Q: The target is an SDR family oxidoreductase from Streptomyces, with this sequence: MPGGAAGRSLGESTAQDWTTTWELNAGHSARLAAAALPHLRAAGGGAVVVIASISGWKPGPQAQYGAAKAAQIHLVSSLARELGPDNIRVNAVSPGSMLIPGKRWDRMRTEDPAAYERFLDEFPARSLVSPVEVAEVVAFLLSDGARGISGANIPVDRAQNAPTPDGY

The starting nanobody, numbered sequentially along its chain, is: EVQLVESGGGLVQPGGSLRLSCAASGFTSSFDHKAWFRQAPGKEREFVAESMDEVLFVYGASVVGRFTMSRDDSKNTVYLQMNSLRAEDTAVYYCAAVVITEGGKVVTYWGQGTLVTVSS

Here is the predicted structure of the unmutated complex.
Amino acid sequence: MPGGAAGRSLGESTAQDWTTTWELNAGHSARLAAAALPHLRAAGGGAVVVIASISGWKPGPQAQYGAAKAAQIHLVSSLARELGPDNIRVNAVSPGSMLIPGKRWDRMRTEDPAAYERFLDEFPARSLVSPVEVAEVVAFLLSDGARGISGANIPVDRAQNAPTPDGY
Amino acid sequence: EVQLVESGGGLVQPGGSLRLSCAASGFTSSFDHKAWFRQAPGKEREFVAESMDEVLFVYGASVVGRFTMSRDDSKNTVYLQMNSLRAEDTAVYYCAAVVITEGGKVVTYWGQGTLVTVSS
């Protein structure tokens, strides 16, 4: 889970849970990008990638996380336009669920394999995205090959959240 | 106490590659923001790249496409892979760790630097 989340359902989450979730995702990334801005300008520009999530538009149980990720995606569009004159490209990568050793999905695989098998039904290829696959897309977006890409949100989710003909 | 130790600098030919390391210790926060800066003789310190955990990646225009940050969280180490090196990349390279306090202030810690020389 890129960034992180505090709290649970709407009724079980506090104001602090929302503030913490905002800071772990959109808040800190915006402030750190702002702190980097004078350096990027002095360097003649640069490239920025923000790691968002499919949760930025796919509904899920922690609304505070989805809201923070949606804010990151919108932030990317805004900054791409604002910073474009400075030769700064800004893009988002939105991972789907990732298999990270010791984290939620890895633990589910061993602790509740039946639930894990049902979860795999969300992926046509029955495989979660790996951190390496996300990193390769980030590296591309930071390369000269992506010089024409700015303001984009690139899902990396093995079609976990691809719209269907029926439910788009 | 935050400690940053760079290594991996040295002499390399133009077109060559080097991988710098920055071993970090003493962090008490879940945020792991690291950056690379460089300073060539007679010039001001120049931003190279930064990474905040898995949330933010930023590269300066002079290194876009040639340099790549990566990390090994098991060693609390970040790397700077430098490819297609040029004479103008000659500099002392500094690792920096950026911490955001509870009050939202940004505090930067610096390493001692490691020298990279690109020369025939």

A: Every structure and outcome here is a computational prediction, judged at the binding interface rather than measured.

Q: I can only afford variants that improve binding. Does G104I, in the binder's CDR3, qualify?

A: It doesn't; predicted binding goes down. Isoleucine adds bulk and restricts a flexible backbone, but neither version docks reliably, so the cause is unclear. The starting design remains the current lead.

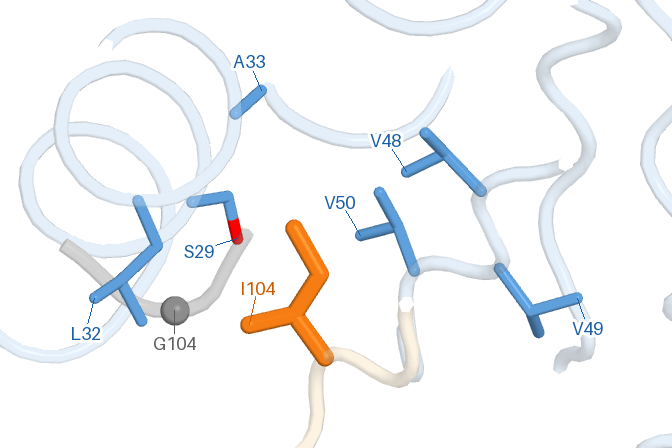
G104I near target Leu32, Val48 and Val50, with the old binder laid onto the new pose, the old side chain gray, the new one orange and target residues blue. Here and below, any dashes link polar atoms that lie close in one sampled model; the text follows the consensus of the predictions, so the two can differ.

Q: Would V55Y, in CDR2, tighten or loosen the grip on the target?

A: Loosen it, the predictions say. A compact, branched side chain becomes a large aromatic one, with no trustworthy pose to show how either fits. Val55 stays.

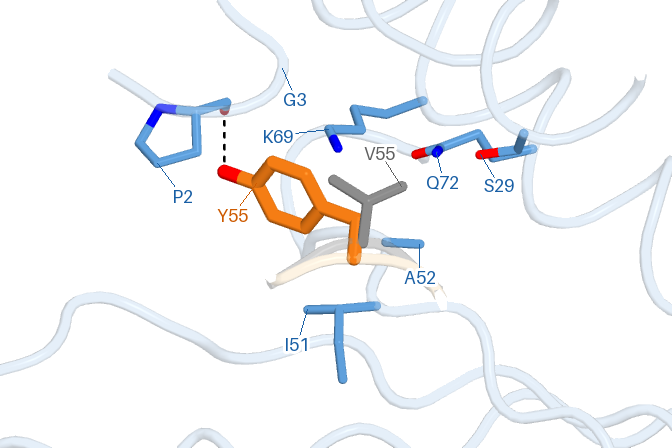
V55Y with target Pro2, Ile51 and Gln72.

Q: Do V55G, F57L and V58L together strengthen or weaken the complex?

A: They weaken the modelled complex and are dropped. These CDR2 replacements remove one side chain, shrink another and lengthen a third. The binder's placement is still uncertain, and their effects can't be separated.

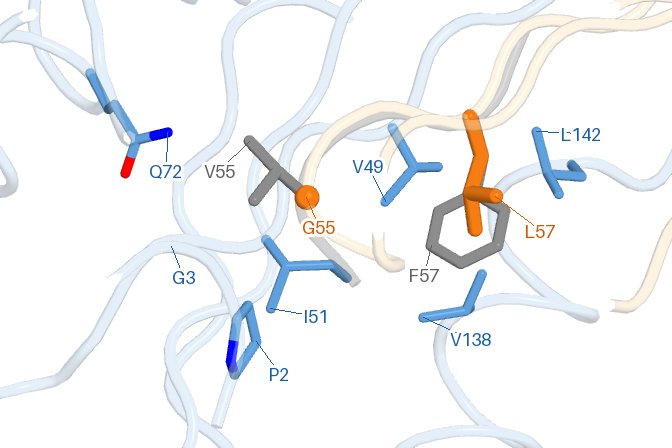
F57L and V55G with target Val49, Ile51 and Val138.

Q: For binding, is E50D an improvement or a regression over the current lead?

A: Neither; it is predicted to perform on par. This CDR2 residue keeps its negative charge and loses one carbon of reach, without settling the pose. Glu50 stays.

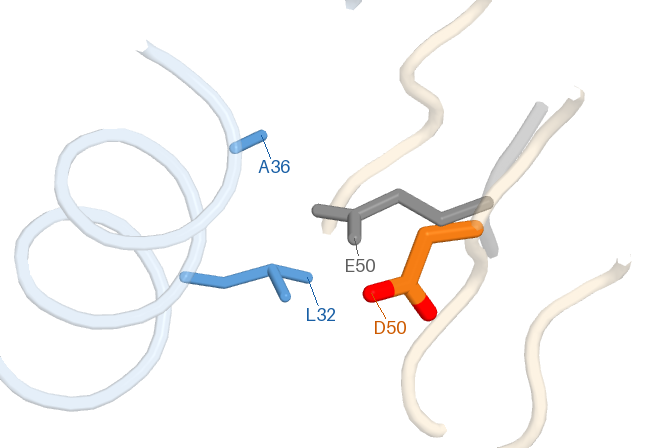
E50D with target Leu32 and Ala36.

Q: What is the expected binding outcome of M52L?

A: Likely impaired relative to the current lead. Leucine keeps this CDR2 position hydrophobic but is branched and less adaptable than methionine. Shape may matter, though there are no dependable contacts to confirm it. Met52 is kept.

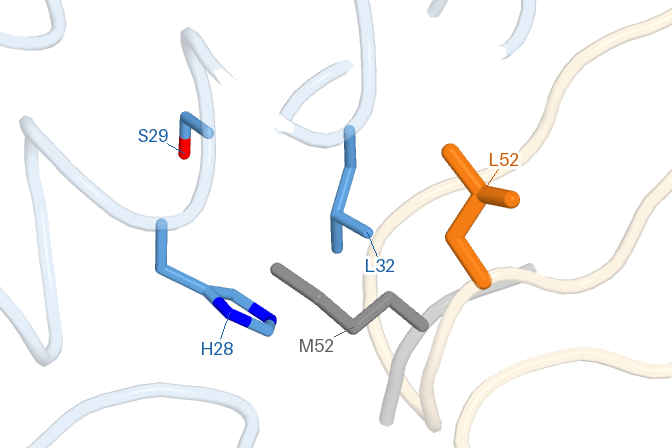
M52L with target His28, Ser29 and Leu32.

Q: Does the combination of E54L, L56R and Y59E earn a place among variants that improve binding?

A: It doesn't; computed binding falls. CDR2 loses a charge at 54 and gains charges in place of a leucine and an aromatic ring. Charges are costly to bury, but the docking is too uncertain to say whether that happens here. None is retained.

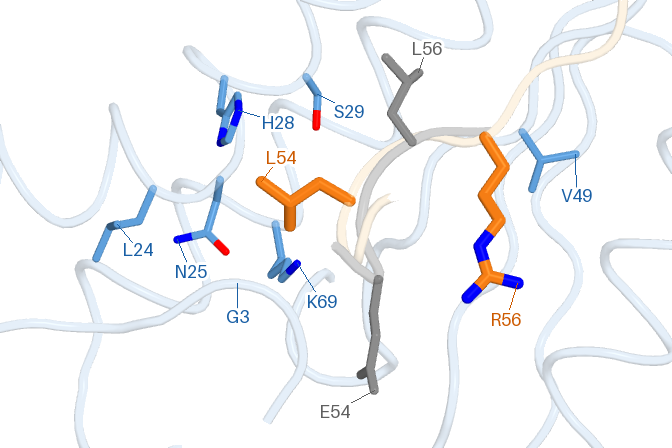
L56R and E54L with target Asn25, His28 and Val49.

Q: Would V55G with F57L tighten or loosen the grip?

A: Loosen it, by prediction, again without a settled pose. This is the third round minus V58L, so that replacement isn't needed for a loss. Either of the other two could be responsible, and the current lead is unchanged.

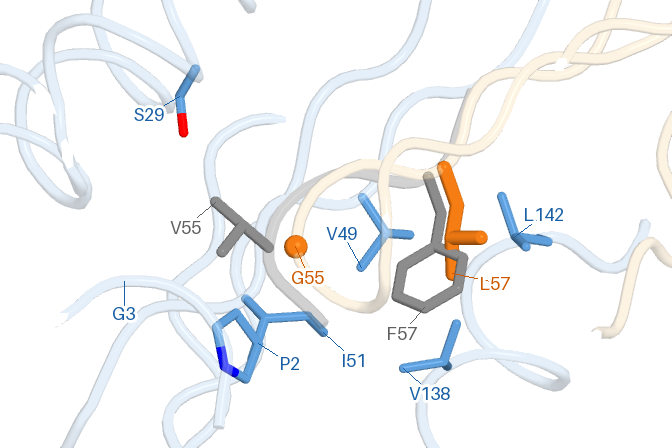
V55G and F57L with target Val49, Ile51 and Leu142.

Q: Does I100V, in CDR3, strengthen or weaken the complex?

A: It is predicted to do neither. Valine is one carbon smaller, with the same branching and hydrophobic character, and the pose remains unresolved. Ile100 stays.

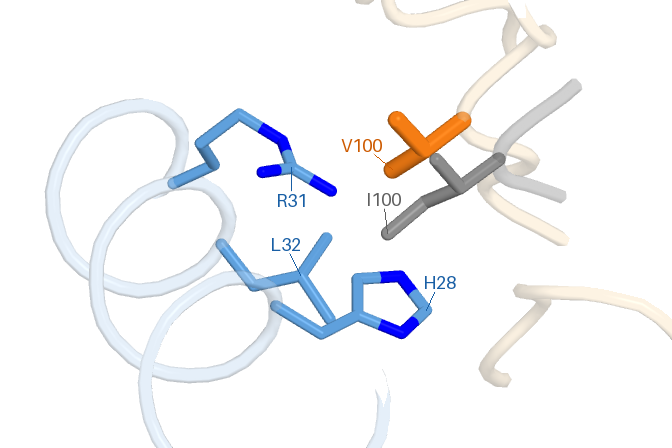
I100V with target His28, Arg31 and Leu32.

Q: Is the variant with H33N, E54G and V55G an improvement or a regression?

A: A predicted regression, so it is set aside. CDR1 gets a smaller polar residue and CDR2 two adjacent glycines, which may make it too flexible. No reliable pose backs that guess, but all three variants carrying V55G fare worse.

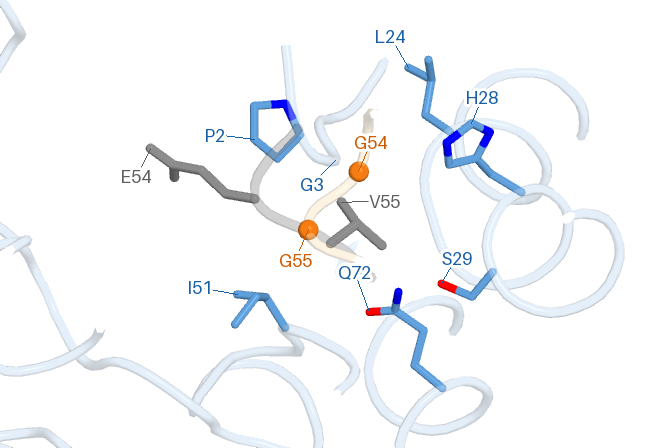
V55G and E54G with target Pro2, Gly3 and Ile51.

Q: What is expected of L56S, relative to the current lead?

A: Likely impaired binding. A hydrophobic CDR2 side chain becomes small and polar, which could cost packing, although neither version has a convincing position on the target. Leu56 is kept.

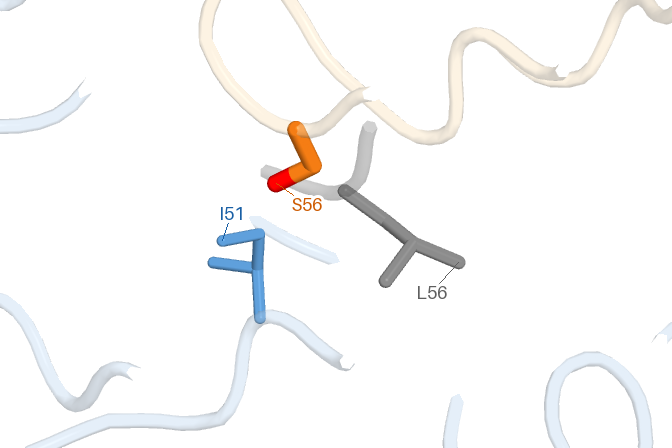
L56S with target Ile51, the old binder laid onto the new pose.

Q: With room only for better binders, should I take F31E, L56I and Y59W together?

A: No; predicted binding goes down. CDR1 trades an aromatic ring for a charge, while CDR2 gets a differently branched side chain and a larger ring. With the docking still in doubt, no single cause stands out, and the starting design still leads.

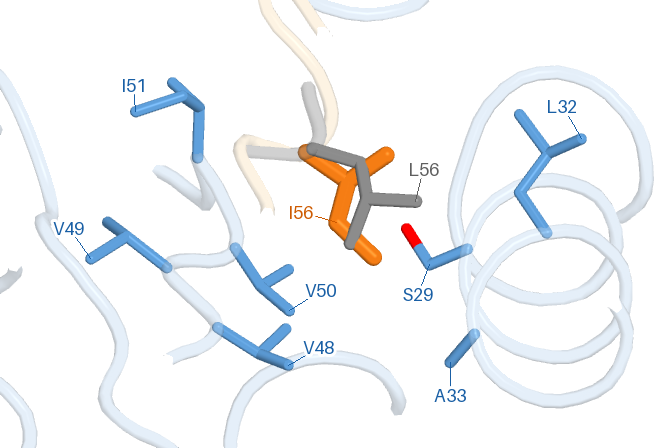
L56I with target Leu32, Val48 and Val50.

Q: Would E54G, F57L and I100L tighten or loosen the grip?

A: Tighten it, in the prediction, and where the old pose is unreliable, there are now contacts to read. In CDR2, Leu57 makes a backbone hydrogen bond with target Val49 and rests against Val138, while Gly54 only grazes target Pro2 and Ile51. In CDR3, Leu100 lies against target Leu32.

These partners are nonpolar, so leucines and the removal of a charge plausibly suit them, though no one replacement can take the credit. E54G and F57L appear in earlier losing variants, but always alongside V55G. All three replacements pass into the current lead.

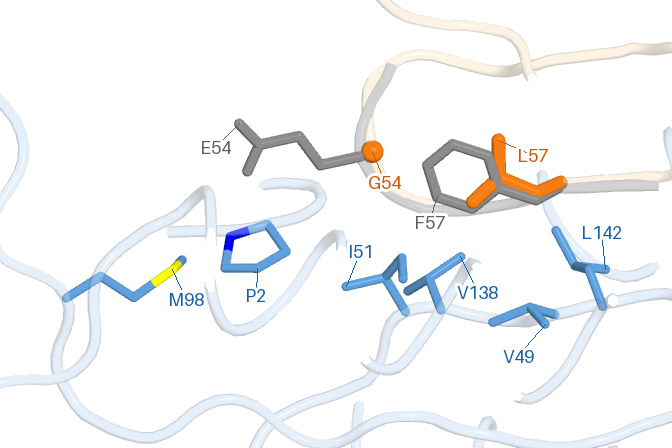
F57L and E54G with target Pro2, Val49, Ile51 and Val138.

Q: Does H33T, in CDR1, strengthen or weaken the complex?

A: It strengthens the predicted complex by a large margin. Binder position 33 touches target Leu32 both before and after, so its own contacts don't explain the gain. Elsewhere, binder Phe31 meets target Leu24 and binder Gly65 forms a backbone hydrogen bond with target Leu142, while binder Leu56 loses touch with target Val48. The smaller threonine may let the nanobody seat itself differently against the helix bearing Leu32. Thr33 is carried forward.

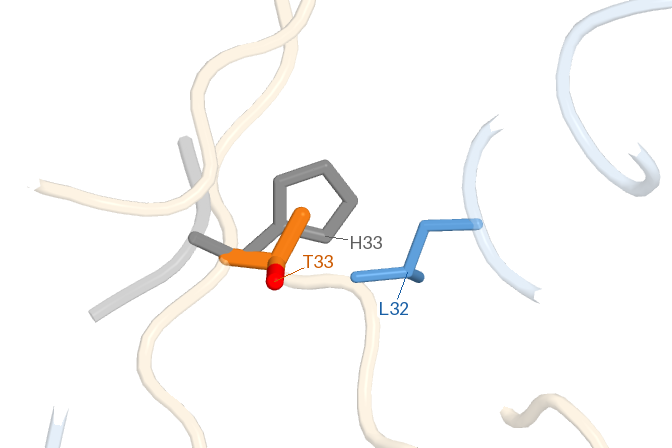
H33T with target Leu32.

Q: Is V58M, in CDR2, an improvement or a regression?

A: A predicted improvement. Binder Val58 sits against target Leu40 and Val48; Met58 keeps Val48 and exchanges Leu40 for Ala36. A long, flexible hydrophobic side chain may better fill the space that a small alanine leaves between helix and strand.

Binder Gly54 also gains a backbone hydrogen bond with target Gly3, and binder Leu56 reaches target Val50, though the bond from binder Gly65 to target Leu142 disappears. Met58 joins the current lead.

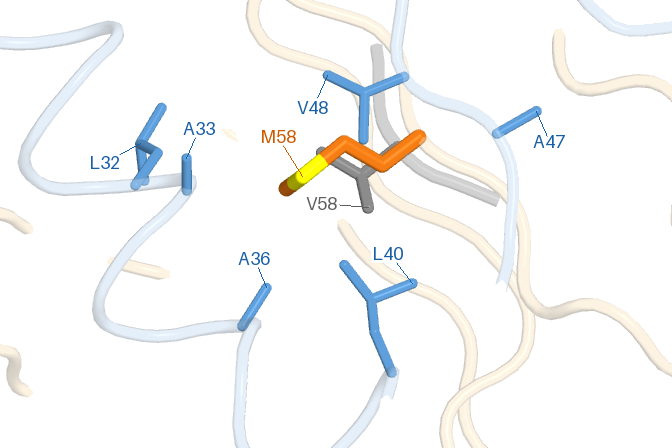
V58M with target Ala36, Leu40 and Val48.

Q: What is the expected outcome of G54W together with L100D?

A: Likely improved binding. In CDR2, Gly54 offers only its backbone bond to target Gly3. Trp54 preserves it and spreads its rings over target Pro2, Ile51, Met98, Pro131 and Val134, a nonpolar patch suited to a large aromatic group.

In CDR3, Leu100 leans on target His28, Arg31 and Leu32. Asp100 gives up Leu32 but stays against the other two, adding a hydrogen bond to His28 and a salt bridge with Arg31. Binder Met58 also picks up target Ala33. Both replacements look chemically well matched and both are kept, but their shares of the gain are unknown.

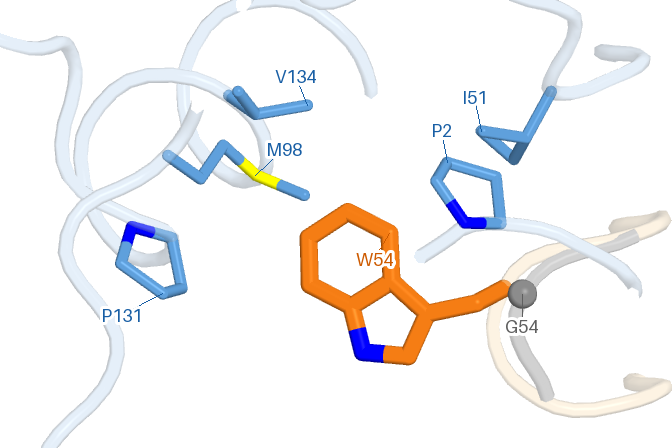
G54W with target Pro2, Ile51, Met98, Pro131 and Val134.

Q: Which design comes out best overall?

A: The one carrying H33T, E54W, F57L, V58M and I100D relative to the start. It is predicted to bind far better than the starting design, with a confidently modelled interface, and reads: EVQLVESGGGLVQPGGSLRLSCAASGFTSSFDTKAWFRQAPGKEREFVAESMDWVLLMYGASVVGRFTMSRDDSKNTVYLQMNSLRAEDTAVYYCAAVVDTEGGKVVTYWGQGTLVTVSS

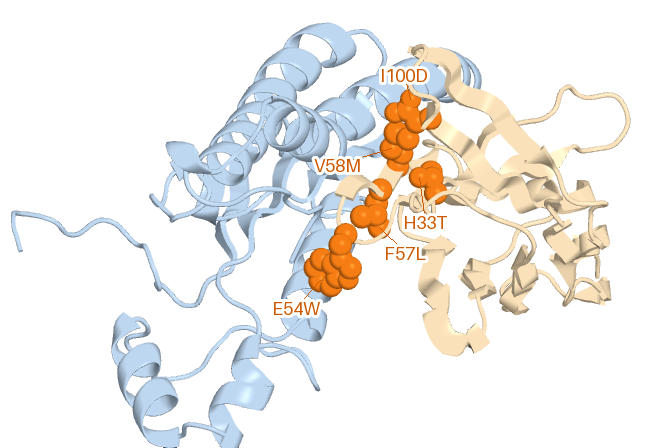
The final complex, with the target pale blue, the binder pale orange and side chains that differ from the start as orange spheres.

Q: What does this target want from a binder?

A: The predictions favor a CDR2 that runs along the target's strand, apparently extending the sheet. Binder Val55, Leu57 and Tyr59 make backbone hydrogen bonds with target Ile51, Val49 and Ala47, and framework Ala61 adds one with Gly45. Around these, the favored side chains are hydrophobic: a large aromatic at binder position 54, leucine at 57 against target Ile51, Val138 and Leu142, and methionine at 58 against target Ala33, Ala36 and Val48.

The neighboring helix supplies the other main surface. Target Leu32 is covered by binder Thr33, Met52, Leu56 and Val98, with the compact threonine strongly preferred to histidine. Framework Phe37 and Phe47 lie against target His39. Target His28 and Arg31 offer a polar spot that appears to suit aspartate at binder position 100.

The predictions argue against tyrosine at binder position 55, leucine at 52, serine at 56 and isoleucine at 104. Glycine at 55 and charges at 31, 56 or 59 are also suspect, but appear only in combinations. All these warnings come from designs with uncertain poses, so they are tentative.